Designing a minibinder against a TonB C-terminal domain

A proline on an exposed strand marked the binding site of this target, a TonB C-terminal domain-containing protein from Spirosomataceae. Beside the strand, a helix offered a nonpolar patch bordered by charged residues. All structures and binding outcomes described here were inferred by computation, not observed.

Target sequence: MKSSFLFLRWLRTLANIACLATLSLTATAQKMPKQTYPGRYYTSVEKLAEFPGGRDAMLRFMADHIEYPSALDRMKYKTGPMKVRFIVAPDGKLYDITVDSAPVRKVEAQRGMDDYIISIIHAIEIMPRWQPARLNGQPVAQLYTVPIQVVE

Starting binder, 63 residues: QMLELNFPGLGRAFAFPKGDKLLAFFEPDKEDPSFEELDKIFEPVAKNLEEIFEILEELEEEE

Modelled complex:
Amino acid sequence: MKSSFLFLRWLRTLANIACLATLSLTATAQKMPKQTYPGRYYTSVEKLAEFPGGRDAMLRFMADHIEYPSALDRMKYKTGPMKVRFIVAPDGKLYDITVDSAPVRKVEAQRGMDDYIISIIHAIEIMPRWQPARLNGQPVAQLYTVPIQVVE
Amino acid sequence: QMLELNFPGLGRAFAFPKGDKLLAFFEPDKEDPSFEELDKIFEPVAKNLEEIFEILEELEEEE
């Protein structure tokens, strides 16, 4: 039941990389996350990764760039809680952006939920470079989690 | 305008008005709360939404 991304014509132009003629599909978990982090990361560090300007700046940035789809509003669909997770790498780049949520309760809300999740992911993708987390004085990768909820 | 809501023993929420809704973010004190726990945390916020918007309106007037 995982959401599949129908895929961009790009995959086709990659000289017929076989397996993924359609995409997104078609249901493929093969669809590569936009930025997959190859190394070790931590959930507990000495100094947390920090958005430029700090937590309040990050929250304002997210609030400014997350768009709630009018389709969900017209349906009066309550999204429930969600969690955005991503890895802040030692160089401050962001990887492995995912959004977890409860299963969509109404099939007709699925497109609106997908658009909402895309908006959340996009808000993270366009963030400036972060200051990395540190452990023993050294920059390390940190898994960062932000619970989100629309309250209505 | 950002509103900070404290939930003793659980964490803090930071809410931004978006039309007639709030977009809220949660910062837990200890462990990452479950979806069920988050629903319970935000239930009273939803029940008092009118009062919260009145507070937000007052904060805007101070600017």
């Amino acid at each position: 039941m995982k959401s599949s991304f129908l895929f961009l014509r790009w995959l086709r132009t990659l000289a017929n990389i076989a397996c993924l003629a359609t995409l997104s599909l078609t249901a493929t978990a093969q669809k590569m996350p936009k930025q997959t982090y190859p190394g070790r990361y931590y959930t507990s560090v000495e100094k947390l990764a920090e958005f430029p300007g700090g937590r309040d700046a990050m929250l304002r940035f997210m609030a400014d760039h997350i768009e709630y789809p009018s389709a969900l509003d017209r349906m009066k669909y309550k999204t429930g809680p969600m969690k955005v997770r991503f890895i802040v790498a030692p160089d401050g780049k962001l990887y492995d952006i995912t959004v977890d949520s409860a299963p969509v309760r109404k099939v007709e809300a699925q497109r609106g939920m997908d658009d909402y999740i895309i908006s959340i992911i996009h808000a993270i993708e366009i963030m400036p470079r972060w200051q990395p987390a540190r452990l023993n004085g050294q920059p390390v990768a940190q898994l960062y989690t932000v619970p989100i909820q629309v309250v209505e | 305008q950002m509103l900070e809501l404290n939930f003793p023993g659980l964490g803090r929420a930071f809410a931004f008005p978006k039309g007639d809704k709030l977009l809220a973010f949660f910062e837990p004190d200890k462990e990452d709360p479950s979806f069920e726990e988050l629903d319970k945390i935000f239930e009273p916020v939803a029940k008092n939404l009118e009062e919260i918007f009145e507070i937000l309106e007052e904060l805007e007037e101070e600017e």

The binder's third strand formed backbone hydrogen bonds with that proline, target Pro147, and with target Gln149 and Val151. Its second strand lay against the target helix, while its own helix reached target Pro81 and Lys83. Every mutation was made in the binder, and each trial was compared with the best version so far, the working design.

Trial 1. Ala24Val, in the third strand, outperformed the starting design in silico. Both residues made a backbone hydrogen bond with target Gln149. The neighboring Leu22 and Leu23 gained packing on target Val151 and Ile148, and Glu31 gained a hydrogen bond to target Thr43, although the binder's helix lost some contacts. Valine's preference for strands may have steadied the pairing. This became the working design.

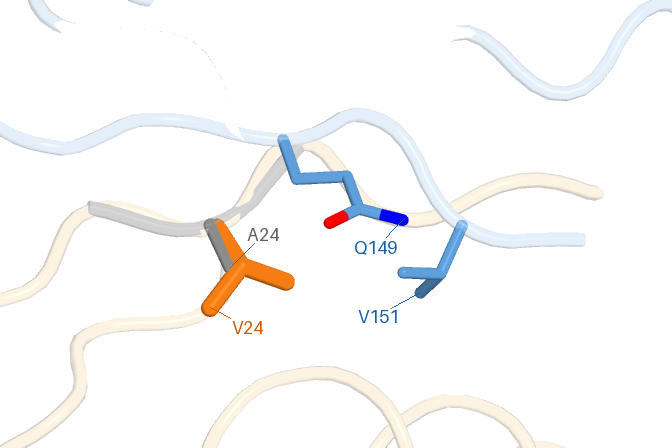
Ala24Val beside target Gln149 and Val151, with the old side chain gray, the new one orange and target residues blue. These views use one predicted model apiece and draw its polar contacts as dashes; only those that persist from model to model count as bonds in the text.

Trial 2. Arg12Glu, in the second strand, left computed binding essentially unchanged. It replaced a like-charge encounter with target Arg55 by a salt bridge. Such pairs often gain little when water competes for both charges, which may have applied here. Arg12 stayed.

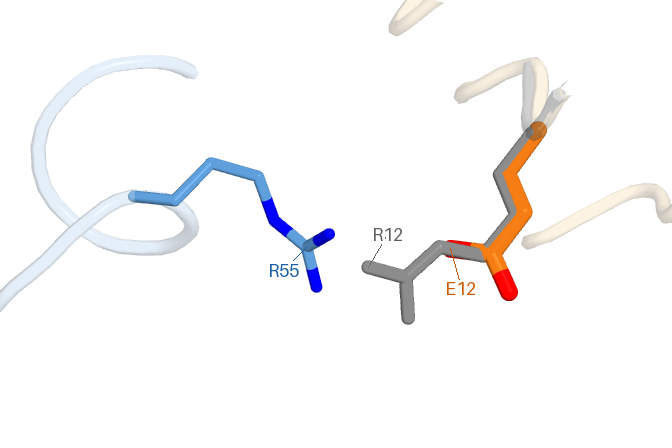
Arg12Glu beside target Arg55.

Trial 3. Phe14Glu, Leu22Ile, Ser34Trp and Phe42Met together scored far below the working design. In the helix, Phe42 had covered target Pro81, Pro147, Ile148 and Gln149, whereas methionine reached only the last. In the second strand, Glu14 lost the ring's packing on target Arg55 and formed no salt bridge. Ile22 preserved its strand contacts, and loop residue 34 remained peripheral. Losing aromatic surface was a plausible cause, and the set was discarded.

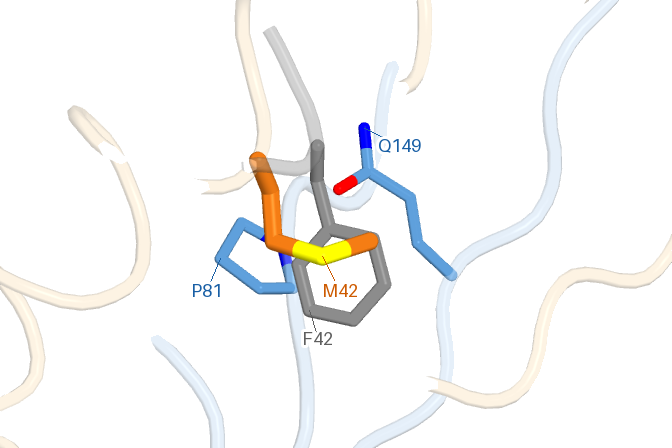
Phe42Met near target Pro81 and Gln149, with the old binder laid onto the new pose.

Trial 4. With Leu22His, Leu23Phe, Phe35Ala and Asp39Pro, computed binding went down sharply. The helix residue Phe35 had rested on target Pro81, Met82, Lys83 and Asp100, a patch alanine could hardly reach. His22 lost packing on target Val151, while Phe23 traded target Ile148 for Tyr68 and Val150. Pro39 still met target Pro81 but may have strained the helix. None was kept.

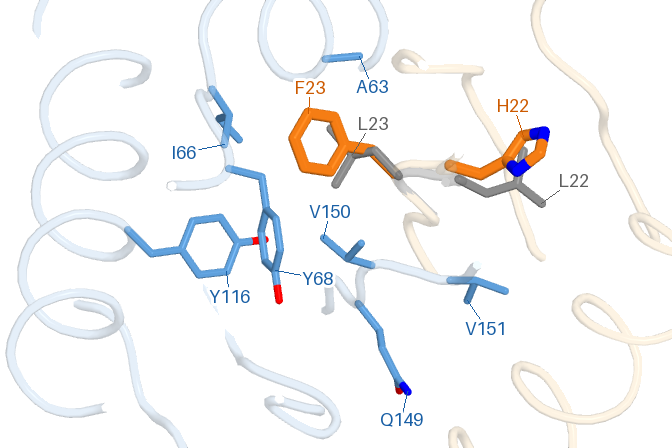
Leu23Phe and Leu22His among target Ala63, Ile66, Tyr68, Val150 and Val151.

Trial 5. Leu23Met, Glu31Gln, Phe35Ile and Ala46Asp underperformed in silico and were dropped. Met23 added contact with target Val150, but Ile35 lost target Met82 and Asp100, and Gln31, in a loop, lost the bond to target Thr43. Asp46 placed a charge against nonpolar target Val151, which may have added to the cost.

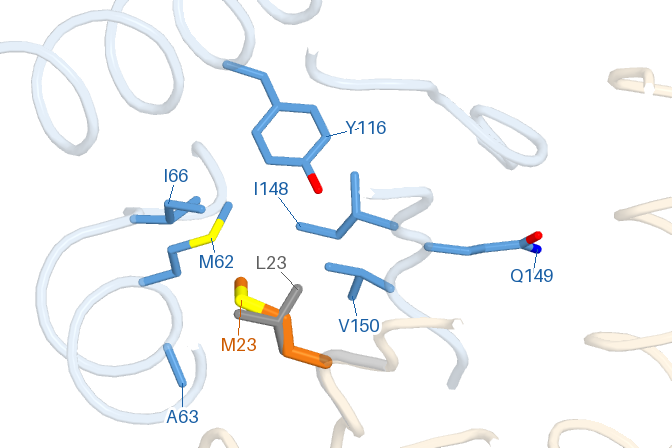
Leu23Met among target Ala63, Ile66, Ile148 and Val150.

Trial 6. The combination of Phe14Tyr, Phe25Met, Glu31Gln and Ala46Tyr scored far lower and was rejected. Tyr14 and Tyr46 gained hydrogen bonds to target Arg55 and Gln149, while Gln31 only grazed target Thr43. In the third strand, Met25 met the same nonpolar residues as the ring had, including target Leu59, Met62 and Ile148. A flexible chain might have filled that patch less well, but the contacts did not explain so large a fall.

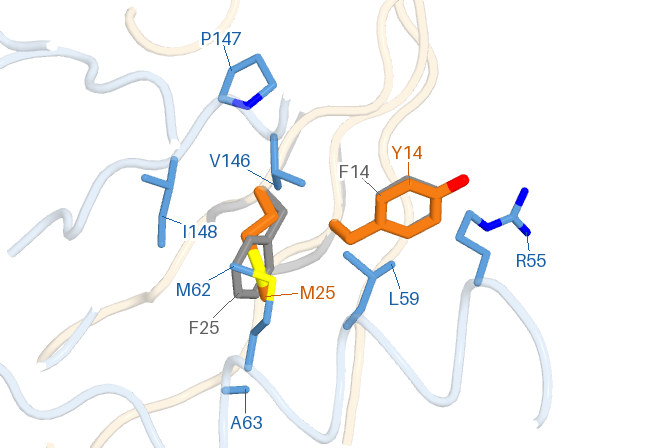
Phe25Met and Phe14Tyr near target Arg55, Leu59, Met62 and Ile148.

Trial 7. Met2Arg, Leu22Trp, Phe35Val and Phe42Tyr sent computed binding down steeply. The binder shifted, Tyr42 had no lasting target contact, Val35 lost target Pro81 and Met82, and Trp22 lost packing on target Val151. A new salt bridge from Arg2 to target Asp56 apparently could not compensate. The working design stood.

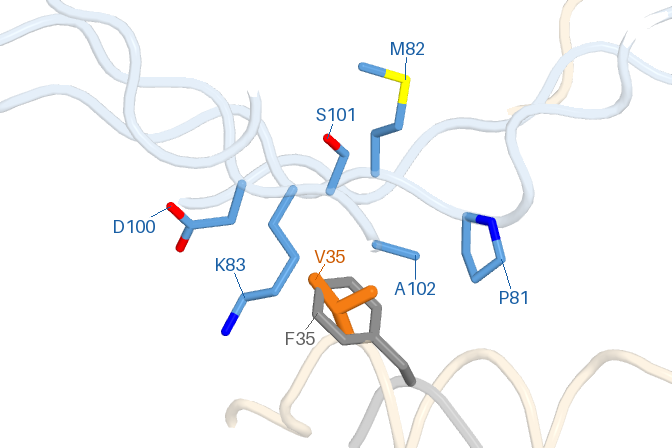
Phe35Val near target Pro81, Met82, Lys83, Asp100 and Ser101.

Trial 8. Phe35Trp scored level with the working design and was not adopted. Tryptophan covered the same target residues as phenylalanine, suggesting that either large ring suited this patch. The hydrogen bond from Glu31 to target Thr43 disappeared without evident cost.

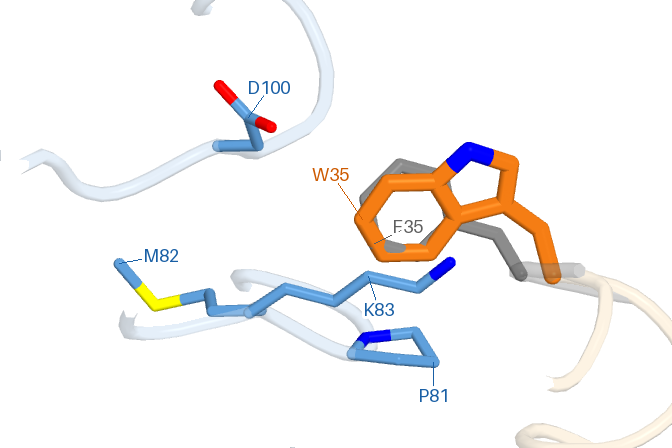
Phe35Trp near target Pro81, Met82, Lys83 and Asp100, with the old binder laid onto the new pose.

Trial 9. Lys18Ile, in the second strand, made no clear difference in silico. Lysine had donated hydrogen bonds to the backbone of target Ala63 and Ile66, whereas isoleucine leaned on target Val150. Nonpolar contact seemingly offset the polar loss. Lys18 remained.

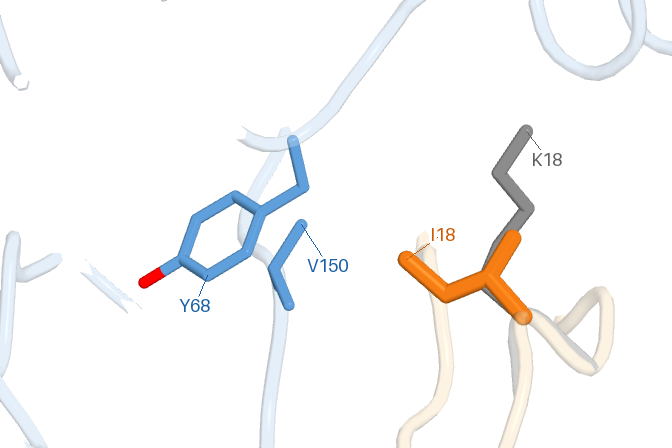
Lys18Ile near target Tyr68 and Val150, with the old binder laid onto the new pose.

Trial 10. After Leu49Tyr, in the helix, computed binding held steady. Both side chains lay against target Glu152, so the larger residue found no new partner. It was not carried forward.

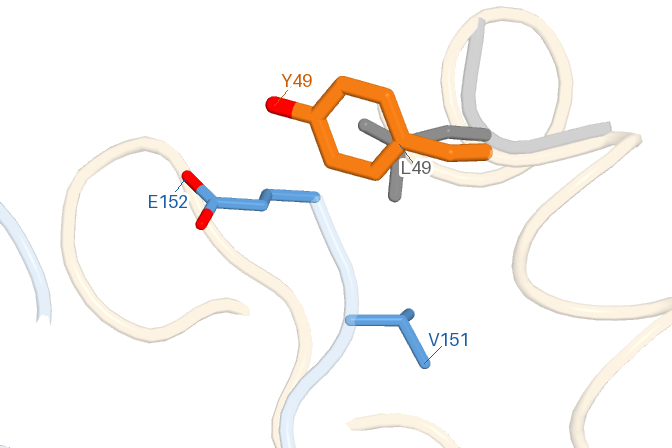
Leu49Tyr beside target Val151 and Glu152.

Trial 11. Gln1Pro, Arg12Lys, Val24Ala and Leu49Phe roughly matched the working design in silico. Position 1 was marginal to the interface, and Lys12 kept a positive charge near target Arg55. Phe49 gained packing on target Val151 as Leu22 and Ala46 lost theirs. Since valine at 24 had helped earlier, another mutation, perhaps Leu49Phe, may have offset its removal. The set was not retained.

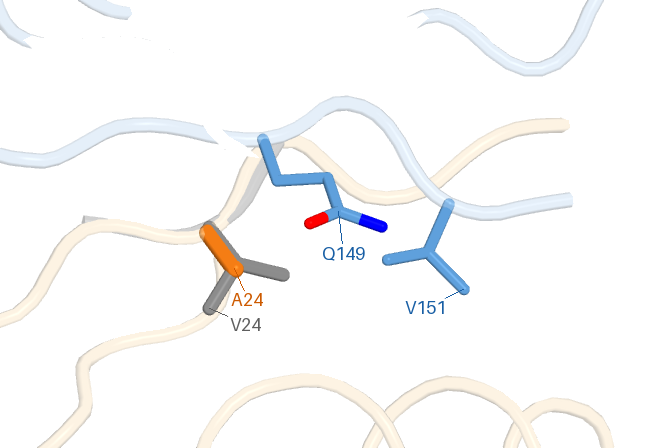
Val24Ala beside target Gln149 and Val151.

Trial 12. Lys21His, Phe26Val, Glu31Asn and Val45Phe scored about the same as the working design, which stayed in place. In the third strand, His21 lost a salt bridge to target Asp73, while Val26 kept both the backbone bond and the packing with target Pro147. Asn31 lost the bond to target Thr43. New contact between Phe45, in the helix, and target Val151 may have balanced these losses.

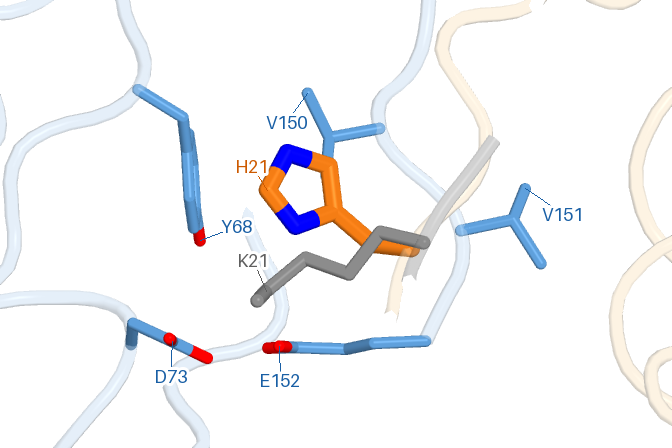
Lys21His among target Tyr68, Asp73, Val150 and Glu152.

Trial 13. Phe16Tyr, Lys18Val, Pro28Phe and Asp39Tyr underperformed heavily in silico. In the second strand, Tyr16 gained a hydrogen bond to the backbone of target Asp56, but Val18 lost lysine's hydrogen bonds. Phe28 still touched target Pro147, and Tyr39 added target Gly80. The binder shifted, possibly to accommodate the extra bulk, and lost some packing on target Ile148 and Glu152. All were discarded.

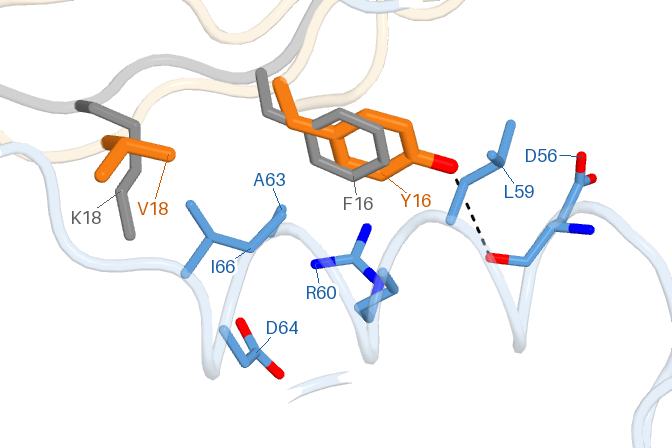
Phe16Tyr and Lys18Val near target Asp56, Leu59, Arg60, Ala63 and Ile66.

Trial 14. With Arg12Gln, Phe16Leu, Phe26Ala and Pro28Tyr, computed binding went down. Gln12 removed the like charge near target Arg55, and Leu16 and Ala26 kept their partners with smaller side chains. Tyr28, in the third strand, lost proline's contact with target Pro147. Thinner packing was a possible cause, though no mutation could be singled out. None was kept.

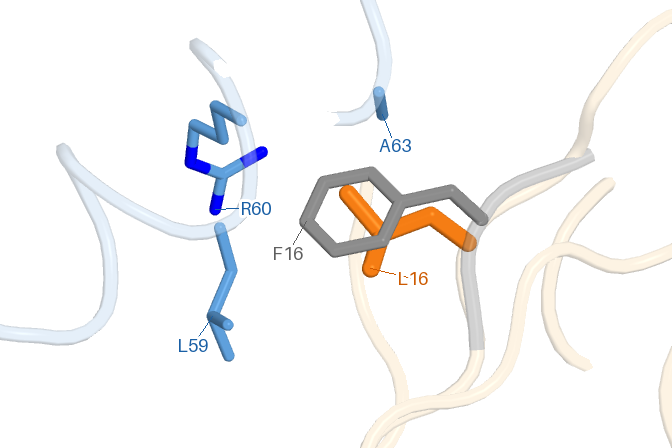
Phe16Leu beside target Leu59, Arg60 and Ala63.

Trial 15. Glu27Asp, in the third strand, was neutral in silico. The shorter acid still formed the salt bridge with target Arg55, suggesting that either length served. Glu27 was retained.

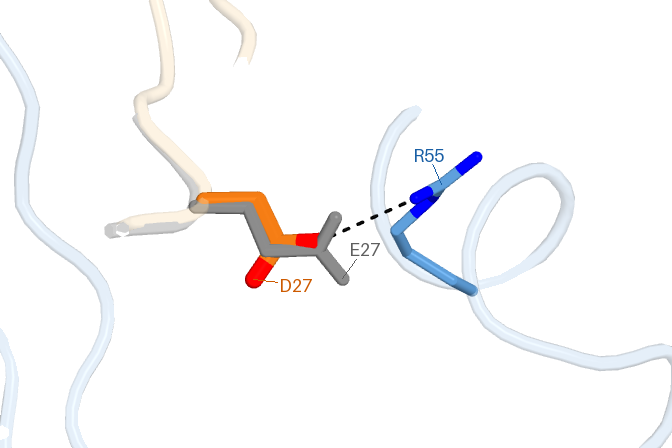
Glu27Asp beside target Arg55.

Trial 16. Ala15Val, Asp39Ser, Pro44Ser and Leu49Phe scored above the working design and replaced it. Phe49 reached target Val151 as well as Glu152, and Ser39 stayed against target Pro81. Positions 15 and 44 had no persistent target contact, but valine suits a strand and removing proline can regularize a helix. The gain could have come from packing, folding or both.

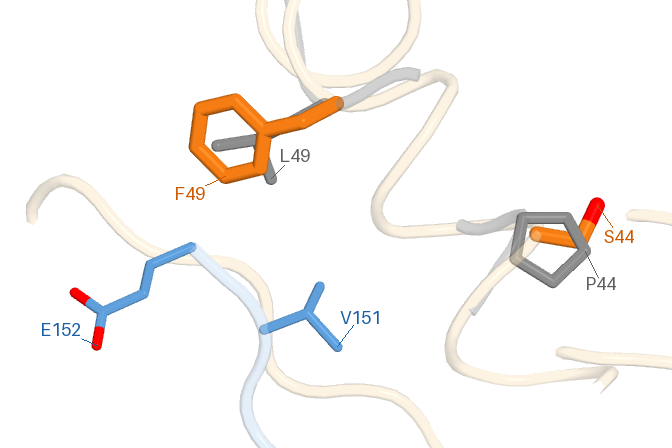
Leu49Phe and Pro44Ser, shown with target Val151 and Glu152.

Trial 17. Arg12Glu, made on the new working design, left computed binding about where it was. The salt bridge with target Arg55 formed again, reinforcing the inference that charge at position 12 mattered little. Arg12 stayed.

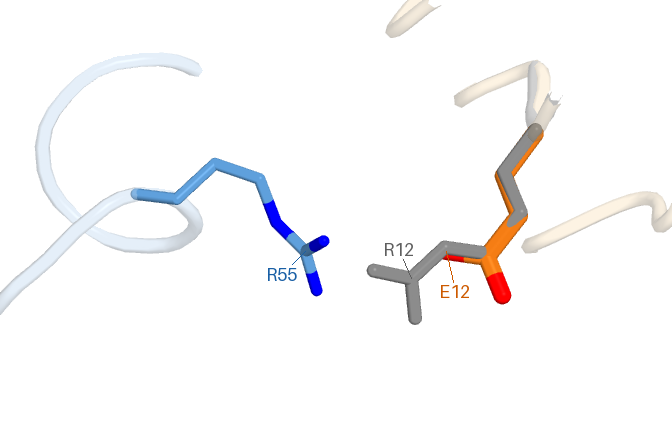
Arg12Glu with target Arg55.

The best design overall came from trial 16 and carried Ala15Val, Ala24Val, Asp39Ser, Pro44Ser and Leu49Phe. It outperformed the start in silico, and its interface was predicted with confidence.

Final binder: QMLELNFPGLGRAFVFPKGDKLLVFFEPDKEDPSFEELSKIFESVAKNFEEIFEILEELEEEE

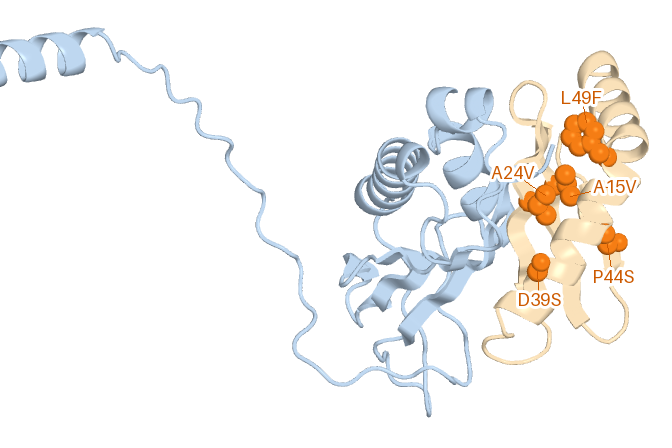
The final complex, with the target pale blue, the binder pale orange and side chains that differ from the start as orange spheres.

The predictions favored a binder strand, residues 22 to 26, paired with the target edge from Pro147 to Val151, with valine preferred to alanine at 24. Binder Phe14, Phe16, Leu23 and Phe25 covered the nonpolar patch around target Leu59, Ala63 and Ile148. In the binder's helix, the favored designs had a large ring at 35 beside target Pro81 and Lys83, phenylalanine at 42 over target Pro147, and nonpolar residues at 46 and 49 against target Val151. Either acid at 27 paired with target Arg55, whereas an extra salt bridge from position 12 brought no predicted gain.

The predictions disfavored sets that shrank binder Phe35 or replaced Phe14, Phe16, Leu22, Phe25, Pro28 or Phe42, although these mutations always came in groups and their separate costs remained uncertain. On the whole, they favored preserving strand pairing and broad nonpolar packing over adding polar bonds at the rim.